# Substitutions in a minibinder against a cupin barrel protein

The target is Cupin 2 conserved barrel domain protein.

Target sequence: MLIVAKEADLRIGTGRTVRFEGEGYGSGISYFHVENEPGQGPDAHVHPYSETWVVLAGTAHMRTADGETLAHAGDVVVVGPDTAHAFRAAGTETLRMMCIHASPRIQQEFLADDESERLAVAF

Starting binder sequence: LREIAERLERLLAKVESQIPPVLANAIREIIEVAYENASKELSRLRELIKELVPLVIEFKETAERDGSASQEVIDEVYRVVNDLENRFLYN

Here is the predicted structure of the unmutated complex.
Amino acid sequence: MLIVAKEADLRIGTGRTVRFEGEGYGSGISYFHVENEPGQGPDAHVHPYSETWVVLAGTAHMRTADGETLAHAGDVVVVGPDTAHAFRAAGTETLRMMCIHASPRIQQEFLADDESERLAVAF
Amino acid sequence: LREIAERLERLLAKVESQIPPVLANAIREIIEVAYENASKELSRLRELIKELVPLVIEFKETAERDGSASQEVIDEVYRVVNDLENRFLYN
Repeated sequence: MLIVAKEADLRIGTGRTVRFEGEGYGSGISYFHVENEPGQGPDAHVHPYSETWVVLAGTAHMRTADGETLAHAGDVVVVGPDTAHAFRAAGTETLRMMCIHASPRIQQEFLADDESERLAVAF
Repeated sequence: LREIAERLERLLAKVESQIPPVLANAIREIIEVAYENASKELSRLRELIKELVPLVIEFKETAERDGSASQEVIDEVYRVVNDLENRFLYN
């Protein structure tokens, strides 16, 4: 079986973000391909599976319950299941990054603000 | 969530005369929910943001065609809504 999905059909929202859920294609993964302007990124959340980030351009400032780092183009960052995390595009360049979920469906739960601050994952 | 509501209030005050009433009302509803739900549960807020996206896209297409809003207003509405998408929908 070979399926080709076109980027134009996967693009969502007001920008250039791509959302791919593998369930509809027989794939075991899902992902977002994000293009974040400096300061953009998600609030803190968790998944019941691991997530792998591959930075394609720019810099990501990542905060997780298990550590904080800057990730640059070419870097790969992995967080395990149920690990609170958030990121922001850092510096002055647009962040382009693959956010790969180890699941054919995207699942997430946001943390409450006080929990995000307690775990030092809030931006 | 208070910070988001306040940002949206400032946006609305600046652009309300140049955007369709349906879009203004959608933003207003998000403001109300953001003030009410400082709690853990964000499902309603996410639903409202998803519903906002097509209204913003239609606004841009229409306003660029007929000149009903300045490009400055169009760009600012897009930037604010894109920030919300990245914060709440792409995770």

All structures and binding effects described here are computed predictions, not measurements.

## Asp83→Leu/Arg87→Ala

In binder helix 4, Asp83 hydrogen-bonds to target Gln40, while Arg87 meets target Asp43 through packing, a salt bridge and a backbone hydrogen bond. Under these substitutions, predicted affinity falls steeply. The binder cannot be placed reliably, so no new contacts can be read. Losing either polar side chain could be responsible. The starting design remains the reference, the best so far, on which the next variant is built.

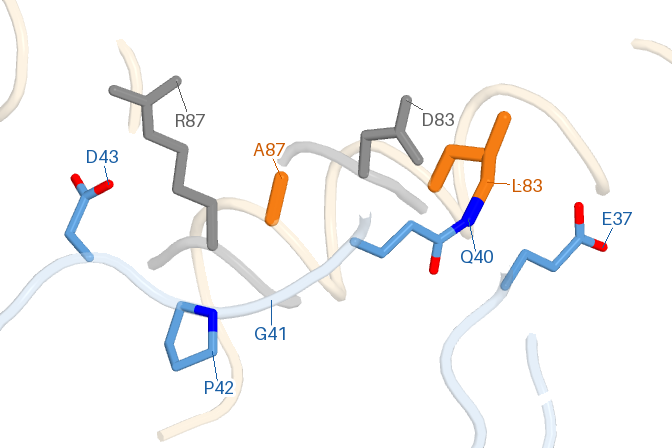
Asp83→Leu/Arg87→Ala near target Gln40 and Asp43, with old side chains gray, new ones orange and target residues blue. Only one of the repeated predictions is pictured each time, with dashes for its possible hydrogen bonds; the text counts only contacts that most of the models share.

## Lys40→Arg/Asn82→Tyr

The binder's loop residue Lys40 has no lasting contact with the target, whereas Asn82, in helix 4, hydrogen-bonds to target Thr14 and Gln40. The model suggests that this pair leaves affinity lower than before. Arg40 stays unengaged. Tyr82 bonds instead to target Thr17 and the Glu35 backbone, and binder Asn86 stops packing against target Gln40. The ring may be too large to preserve the original polar network.

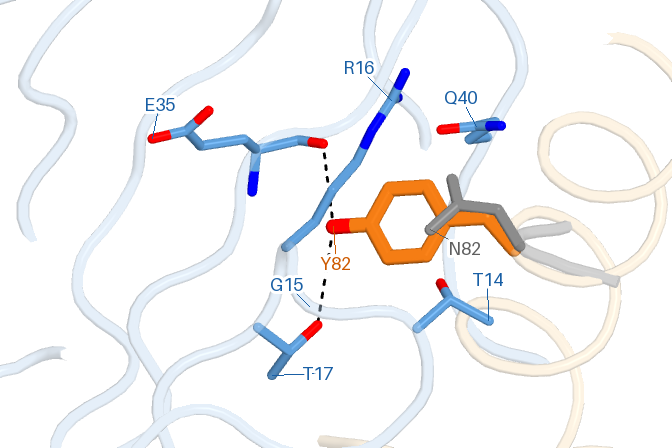
Asn82→Tyr among target Thr14, Thr17, Glu35 and Gln40.

## Val81→Ser/Asn86→Glu

In helix 4, binder Val81 grazes target Thr14, and binder Asn86 hydrogen-bonds to target Asn36 and Gln40. Predicted affinity after these substitutions is essentially unchanged, so the reference stands. Ser81 is just as peripheral. Glu86 bonds to target Thr17 and Asn36 and still rests against Gln40, perhaps trading one hydrogen bond for another of similar worth.

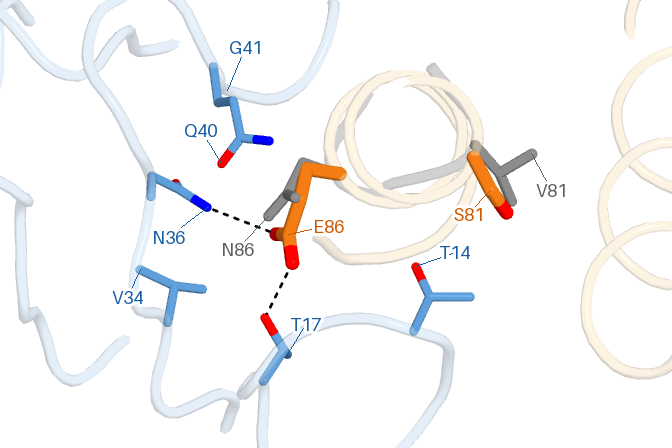
Val81→Ser/Asn86→Glu with target Thr14, Thr17, Asn36 and Gln40.

## Leu89→Ile

Leu89, at the end of binder helix 4, only brushes target Phe32. For predicted binding, isoleucine here is harmful. It lightly touches target Phe32 and Gln108, which does not explain the loss. Its branching near the backbone may suit the helix less well.

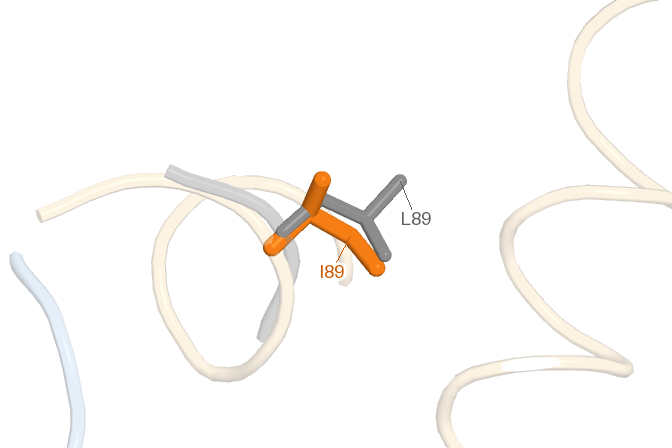
Leu89→Ile, with no target residue near enough to draw.

## Glu85→Asn/Asn91→Ser

Binder Glu85, in helix 4, lies against target Gly13 and Thr14 and hydrogen-bonds to the threonine's backbone and side chain. The binder's terminal Asn91 packs against target His45 and Phe110 and bonds to Gln108. With both shortened, computed affinity drops sharply. No dependable bound arrangement emerges, and the two effects cannot be separated.

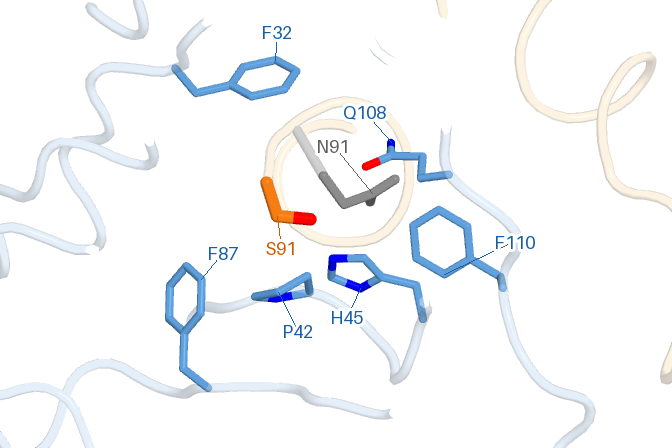
Asn91→Ser near target His45, Gln108 and Phe110.

## Glu76→Met/Asn82→Glu

Glu76, in binder helix 4, has no regular target partner, while Asn82 links target Thr14 and Gln40. The model suggests that this variant binds less tightly than the reference. Met76 finds no partner either. Glu82 keeps the bond to target Gln40 and rests on Gly15, but loses the bond to Thr14. As with tyrosine, binder Asn86 loses its packing on target Gln40. This shared disruption may outweigh new backbone hydrogen bonds near the binder's C-terminus.

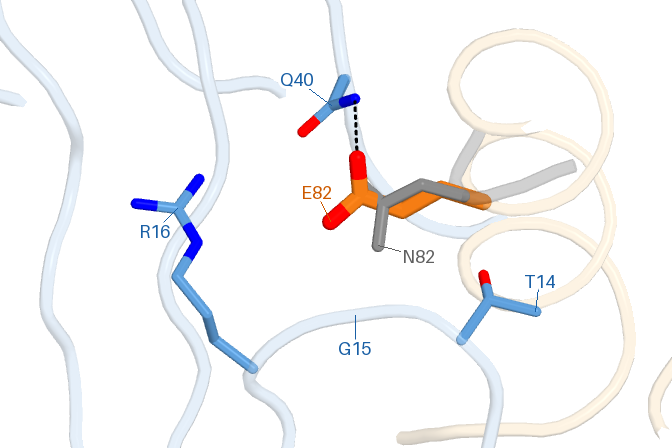
Asn82→Glu beside target Thr14, Gly15 and Gln40.

## Arg46→Leu/Asn86→His

Arg46, in binder helix 3, leans on target Phe110, and binder Asn86 bonds to target Asn36 and Gln40. Predicted affinity after the pair is improved, and this variant becomes the reference. Leu46 still meets target Phe110, now joined by binder Phe88. His86 preserves the hydrogen bonds and adds packing against target Asn36. A nonpolar neighbor plausibly suits the phenyl ring, and histidine offers a broader face than asparagine, but neither substitution can be credited alone.

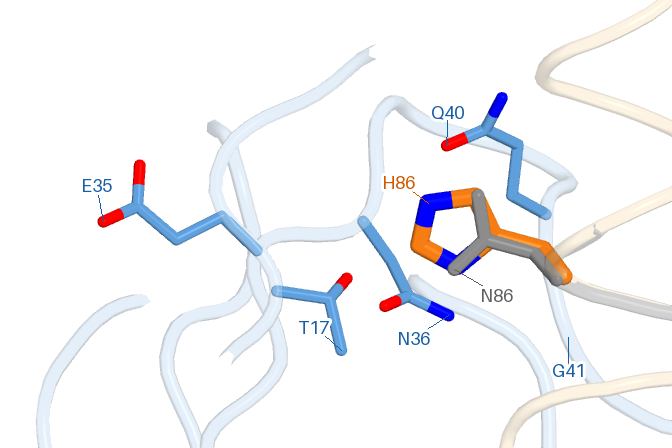
Asn86→His beside target Asn36 and Gln40.

## Tyr78→Leu/Asn91→Gln

Tyr78, in binder helix 4, rests on target Thr14, and binder Asn91 on target His45 and Phe110. For modelled binding, the pair is largely inconsequential and is not kept. Both replacements preserve that packing, and Gln91 also packs and hydrogen-bonds with target Gln108. These positions seem to allow some variation.

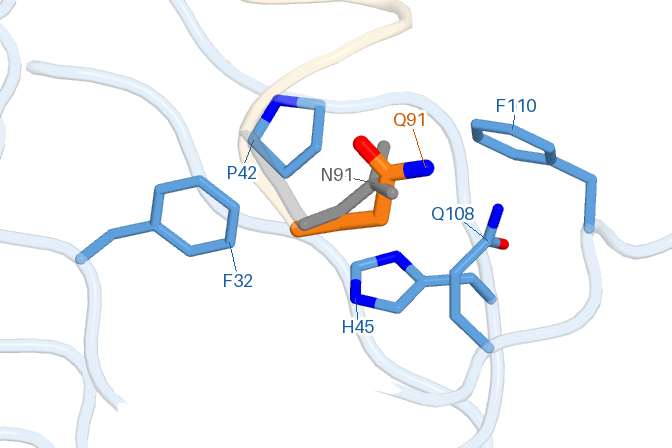
Asn91→Gln with target His45, Gln108 and Phe110.

## Ala38→Ser/Leu42→Ile

Ala38 sits in a binder loop without steady target contact, and Leu42, in helix 3, touches target Phe110. Under these substitutions, predicted affinity moves upward, and both enter the reference. Ser38 remains unengaged and Ile42 meets the same ring, so the contacts do not explain the gain. A closer fit or a change in the loop's preferred shape is possible.

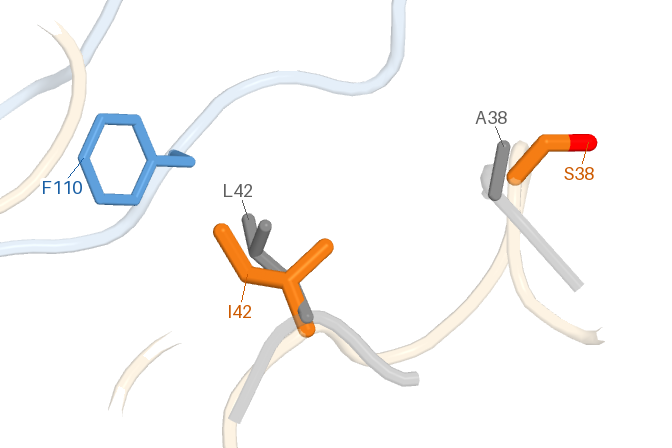
Ala38→Ser/Leu42→Ile with target Phe110.

## Tyr78→Ser/Glu85→Leu

Binder Tyr78 and Glu85 both lie against target Thr14, with Glu85 supplying hydrogen bonds. The model suggests that this pair leaves affinity far lower than before. Ser78 loses steady contact. Leu85 still covers target Gly13 and Thr14, but its side chain cannot accept hydrogen bonds. Packing alone is probably insufficient here, although losing the tyrosine may contribute.

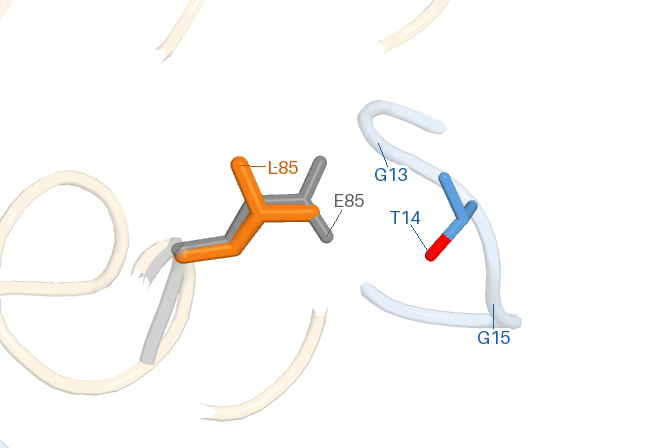
Glu85→Leu beside target Gly13, Thr14 and Gly15.

## Asp75→Glu/His86→Phe

In helix 4, binder Asp75 makes no sustained target contact, while His86 packs and bonds with target Asn36 and Gln40. Expected affinity after these substitutions is about the same, and the reference stays. Glu75 is likewise unengaged. Phe86 gives up the hydrogen bonds but spreads over target Glu35, Asn36, Gln40 and Gly41, suggesting that wider packing can compensate at this site.

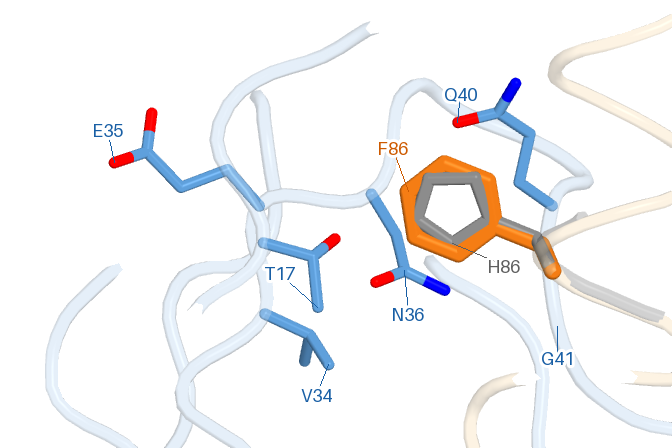
His86→Phe with target Glu35, Asn36, Gln40 and Gly41.

## Glu85→Val

This variant changes only binder Glu85, the hydrogen-bonding partner of target Thr14. For predicted binding, it is very harmful. Val85 scarcely reaches target Gly13, and binder Asn82 and Asp83 lose their bonds to target Gln40. The glutamate's reach and carboxylate therefore appear to position this whole stretch of helix against the target.

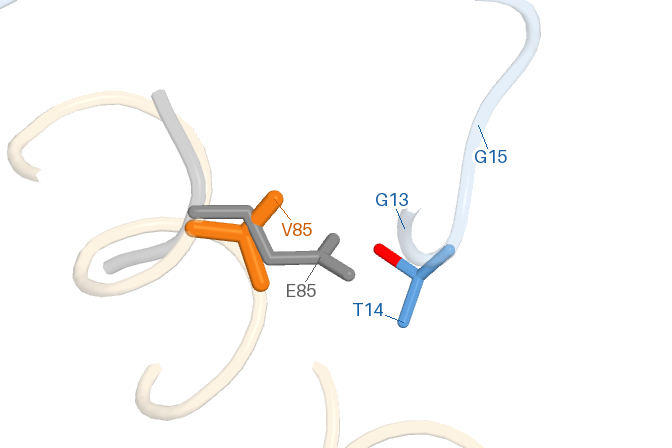
Glu85→Val near target Gly13, Thr14 and Gly15.

## Ile57→Thr/Tyr90→Gln

Ile57, in binder helix 3, skims target Gly13 and Thr14. Tyr90, in the binder's tail, lies across target Ile12, Thr17 and Phe32. Under this pair, computed affinity moves downward. Thr57 only grazes target Thr14. Gln90 still packs on target Thr17 and Phe32 and bonds to the former, but loses Ile12. Binder Asn91 also gains hydrogen bonds, yet these apparently cannot replace the lost nonpolar surface.

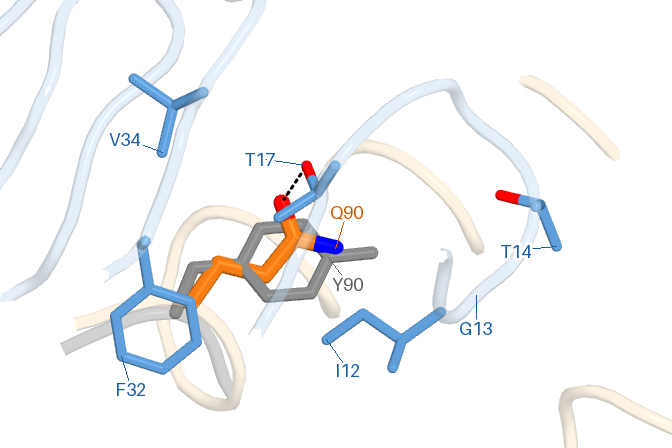
Tyr90→Gln among target Ile12, Thr17 and Phe32.

## Ser39→Tyr

Ser39, in a binder loop, has no consistent contact with the target. The model suggests that tyrosine leaves affinity higher than before, and it joins the reference. Tyr39 hydrogen-bonds to target Asp43 and packs against Asp43, Phe110, Leu111, Ala112 and Asp113. Its ring likely spans a gap that serine cannot, while its hydroxyl suits the aspartate.

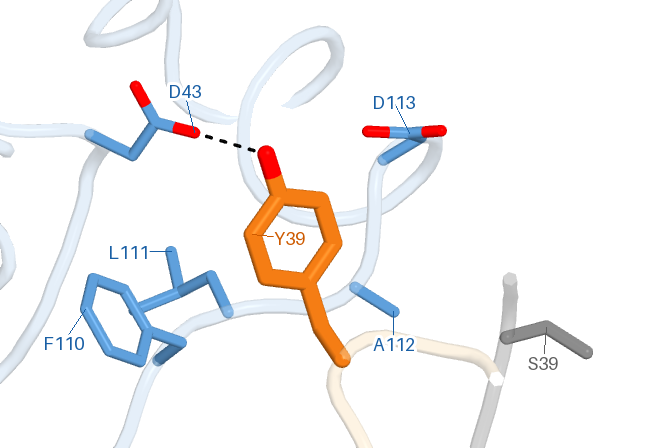
Ser39→Tyr with target Asp43 and Phe110 through Asp113, the old binder overlaid on the new pose.

## Val56→Leu/Arg87→Met

Val56, in binder helix 3, lightly touches target Thr14, and binder Arg87 forms the salt bridge to target Asp43. Predicted affinity after these substitutions is greatly reduced. Leu56 remains marginal. Met87 keeps the backbone bond and packing but has no charge to pair, and binder Tyr39 stops packing on target Asp43 and Asp113. The missing salt bridge is the likeliest cause, though it is not isolated here.

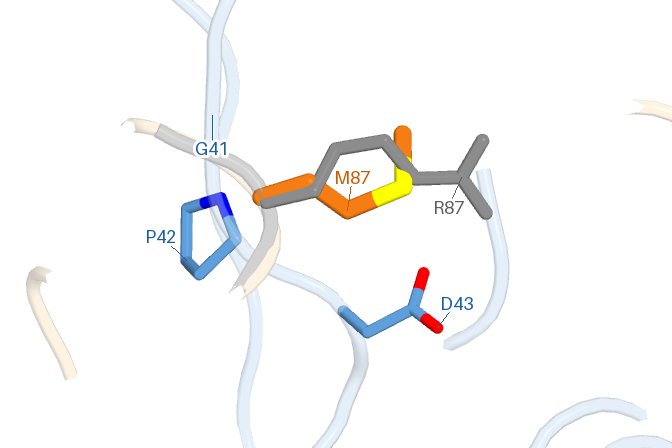
Arg87→Met beside target Gly41, Pro42 and Asp43.

## Leu1→Val/Arg87→Gln

The binder's N-terminal Leu1 brushes target Asp113, while its Arg87 pairs with target Asp43. For modelled binding, these substitutions are harmful. Val1 gains a backbone hydrogen bond with target Asp113. Gln87 retains the backbone bond and packing but replaces the salt bridge with a neutral hydrogen bond, and binder Tyr39 again loses packing on target Asp43. The milder loss than in the methionine variant suggests that polarity partly substitutes for charge.

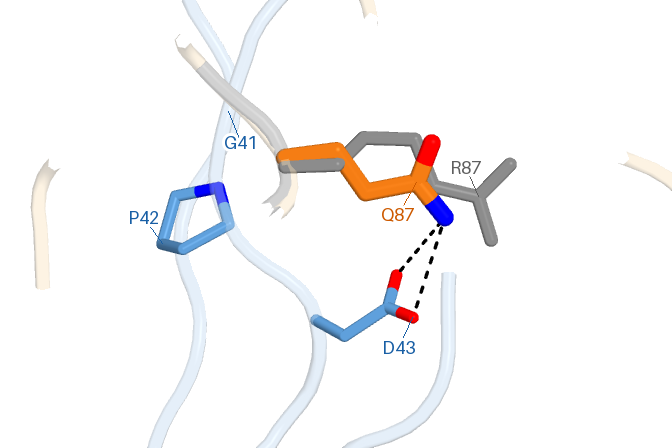
Arg87→Gln beside target Gly41, Pro42 and Asp43.

## Tyr39→Asn

Binder Tyr39 contacts target Asp43 and the stretch from Phe110 to Asp113. With asparagine in its place, predicted affinity declines. Like the original serine, Asn39 holds no steady contact, supporting the idea that a small polar side chain lacks the reach needed here.

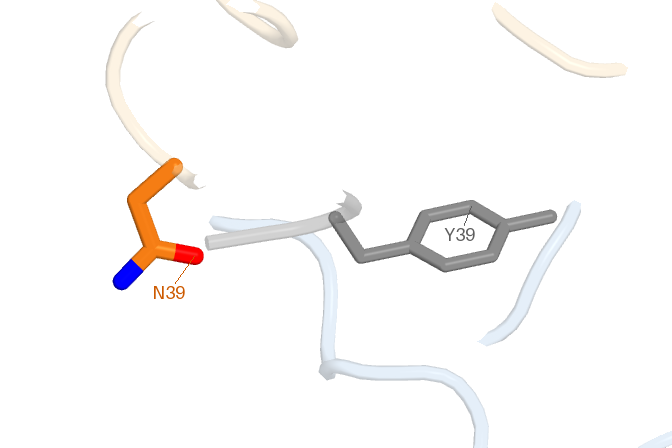
Tyr39→Asn, with the old binder overlaid on the new pose and no target residue near enough to draw.

## Tyr78→Leu/Glu85→Pro

Binder Tyr78 rests against target Thr14, the residue to which binder Glu85 bonds. The model suggests that this pair leaves affinity far below the reference. Neither replacement maintains target contact. Binder Leu46 also loses target Phe110, and binder Asn82 its bond to target Gln40. Since Leu78 is tolerated in an earlier variant, proline is the stronger suspect: it removes the carboxylate and can distort a helix.

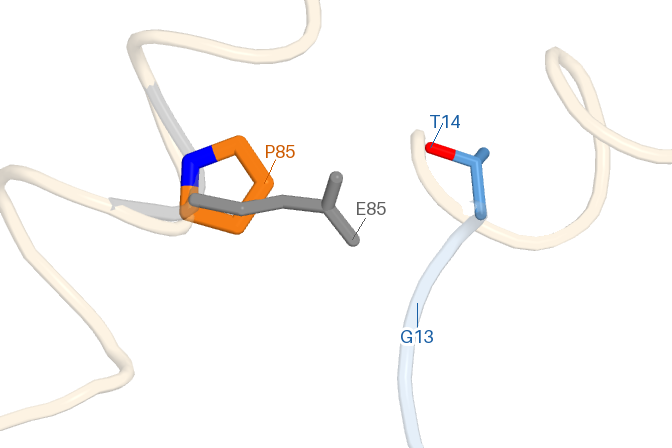
Glu85→Pro near target Gly13 and Thr14.

## Arg87→Lys

Binder Arg87 engages target Asp43 through both backbone and side chain. Predicted affinity after the change to lysine is roughly unchanged, so the reference keeps arginine. Lys87 preserves the backbone bond, packing and salt bridge, although it lies near the similarly charged target Arg88. Positive charge seems to matter more than arginine's particular shape.

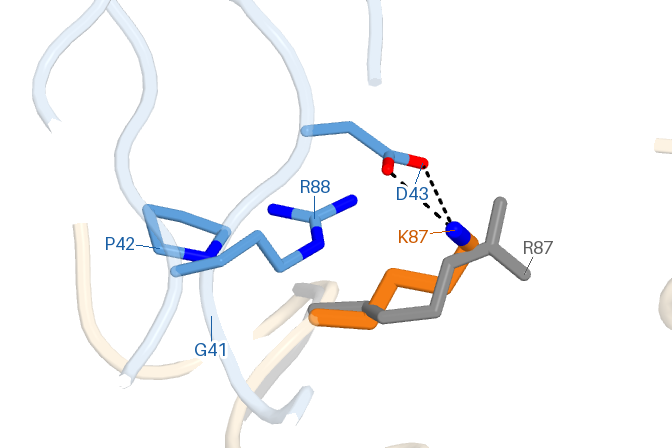
Arg87→Lys with target Asp43 and Arg88.

## The final design and what the target favors

The best design overall carries Ala38→Ser/Ser39→Tyr/Leu42→Ile/Arg46→Leu/Asn86→His. It is predicted to bind far better than the starting design, with a confidently modelled interface.

Final binder sequence: LREIAERLERLLAKVESQIPPVLANAIREIIEVAYENSYKEISRLLELIKELVPLVIEFKETAERDGSASQEVIDEVYRVVNDLEHRFLYN

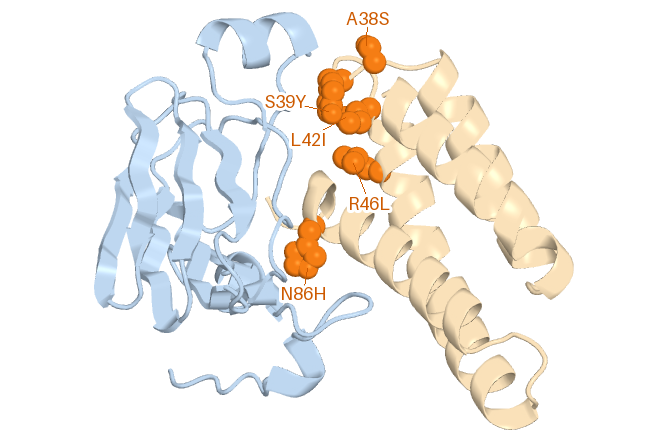
The final complex, with the target pale blue, the binder pale orange and side chains that differ from the start as orange spheres.

The predictions favor a binder that presents specific polar groups along helix 4. Glu85 bonds to target Thr14, and every variant replacing it fares much worse. Position 87 is best served by arginine or lysine opposite target Asp43. Binder Asn82 links target Thr14 and Gln40, with binder Asp83 also bonding to the latter, though neither is tested alone. Position 86 is more permissive, accepting polar or aromatic side chains beside target Asn36 and Gln40.

Around these anchors, the predictions favor aromatic and aliphatic packing: binder Tyr39 reaching target Asp43 and Phe110 through Asp113, binder Ile42, Leu46 and Phe88 around target Phe110, and binder Tyr90 across target Ile12, Thr17 and Phe32. On the binder, they argue against nonpolar residues or proline at 85, neutral residues at 87, larger ones at 82, small polar ones at 39 and isoleucine at 89.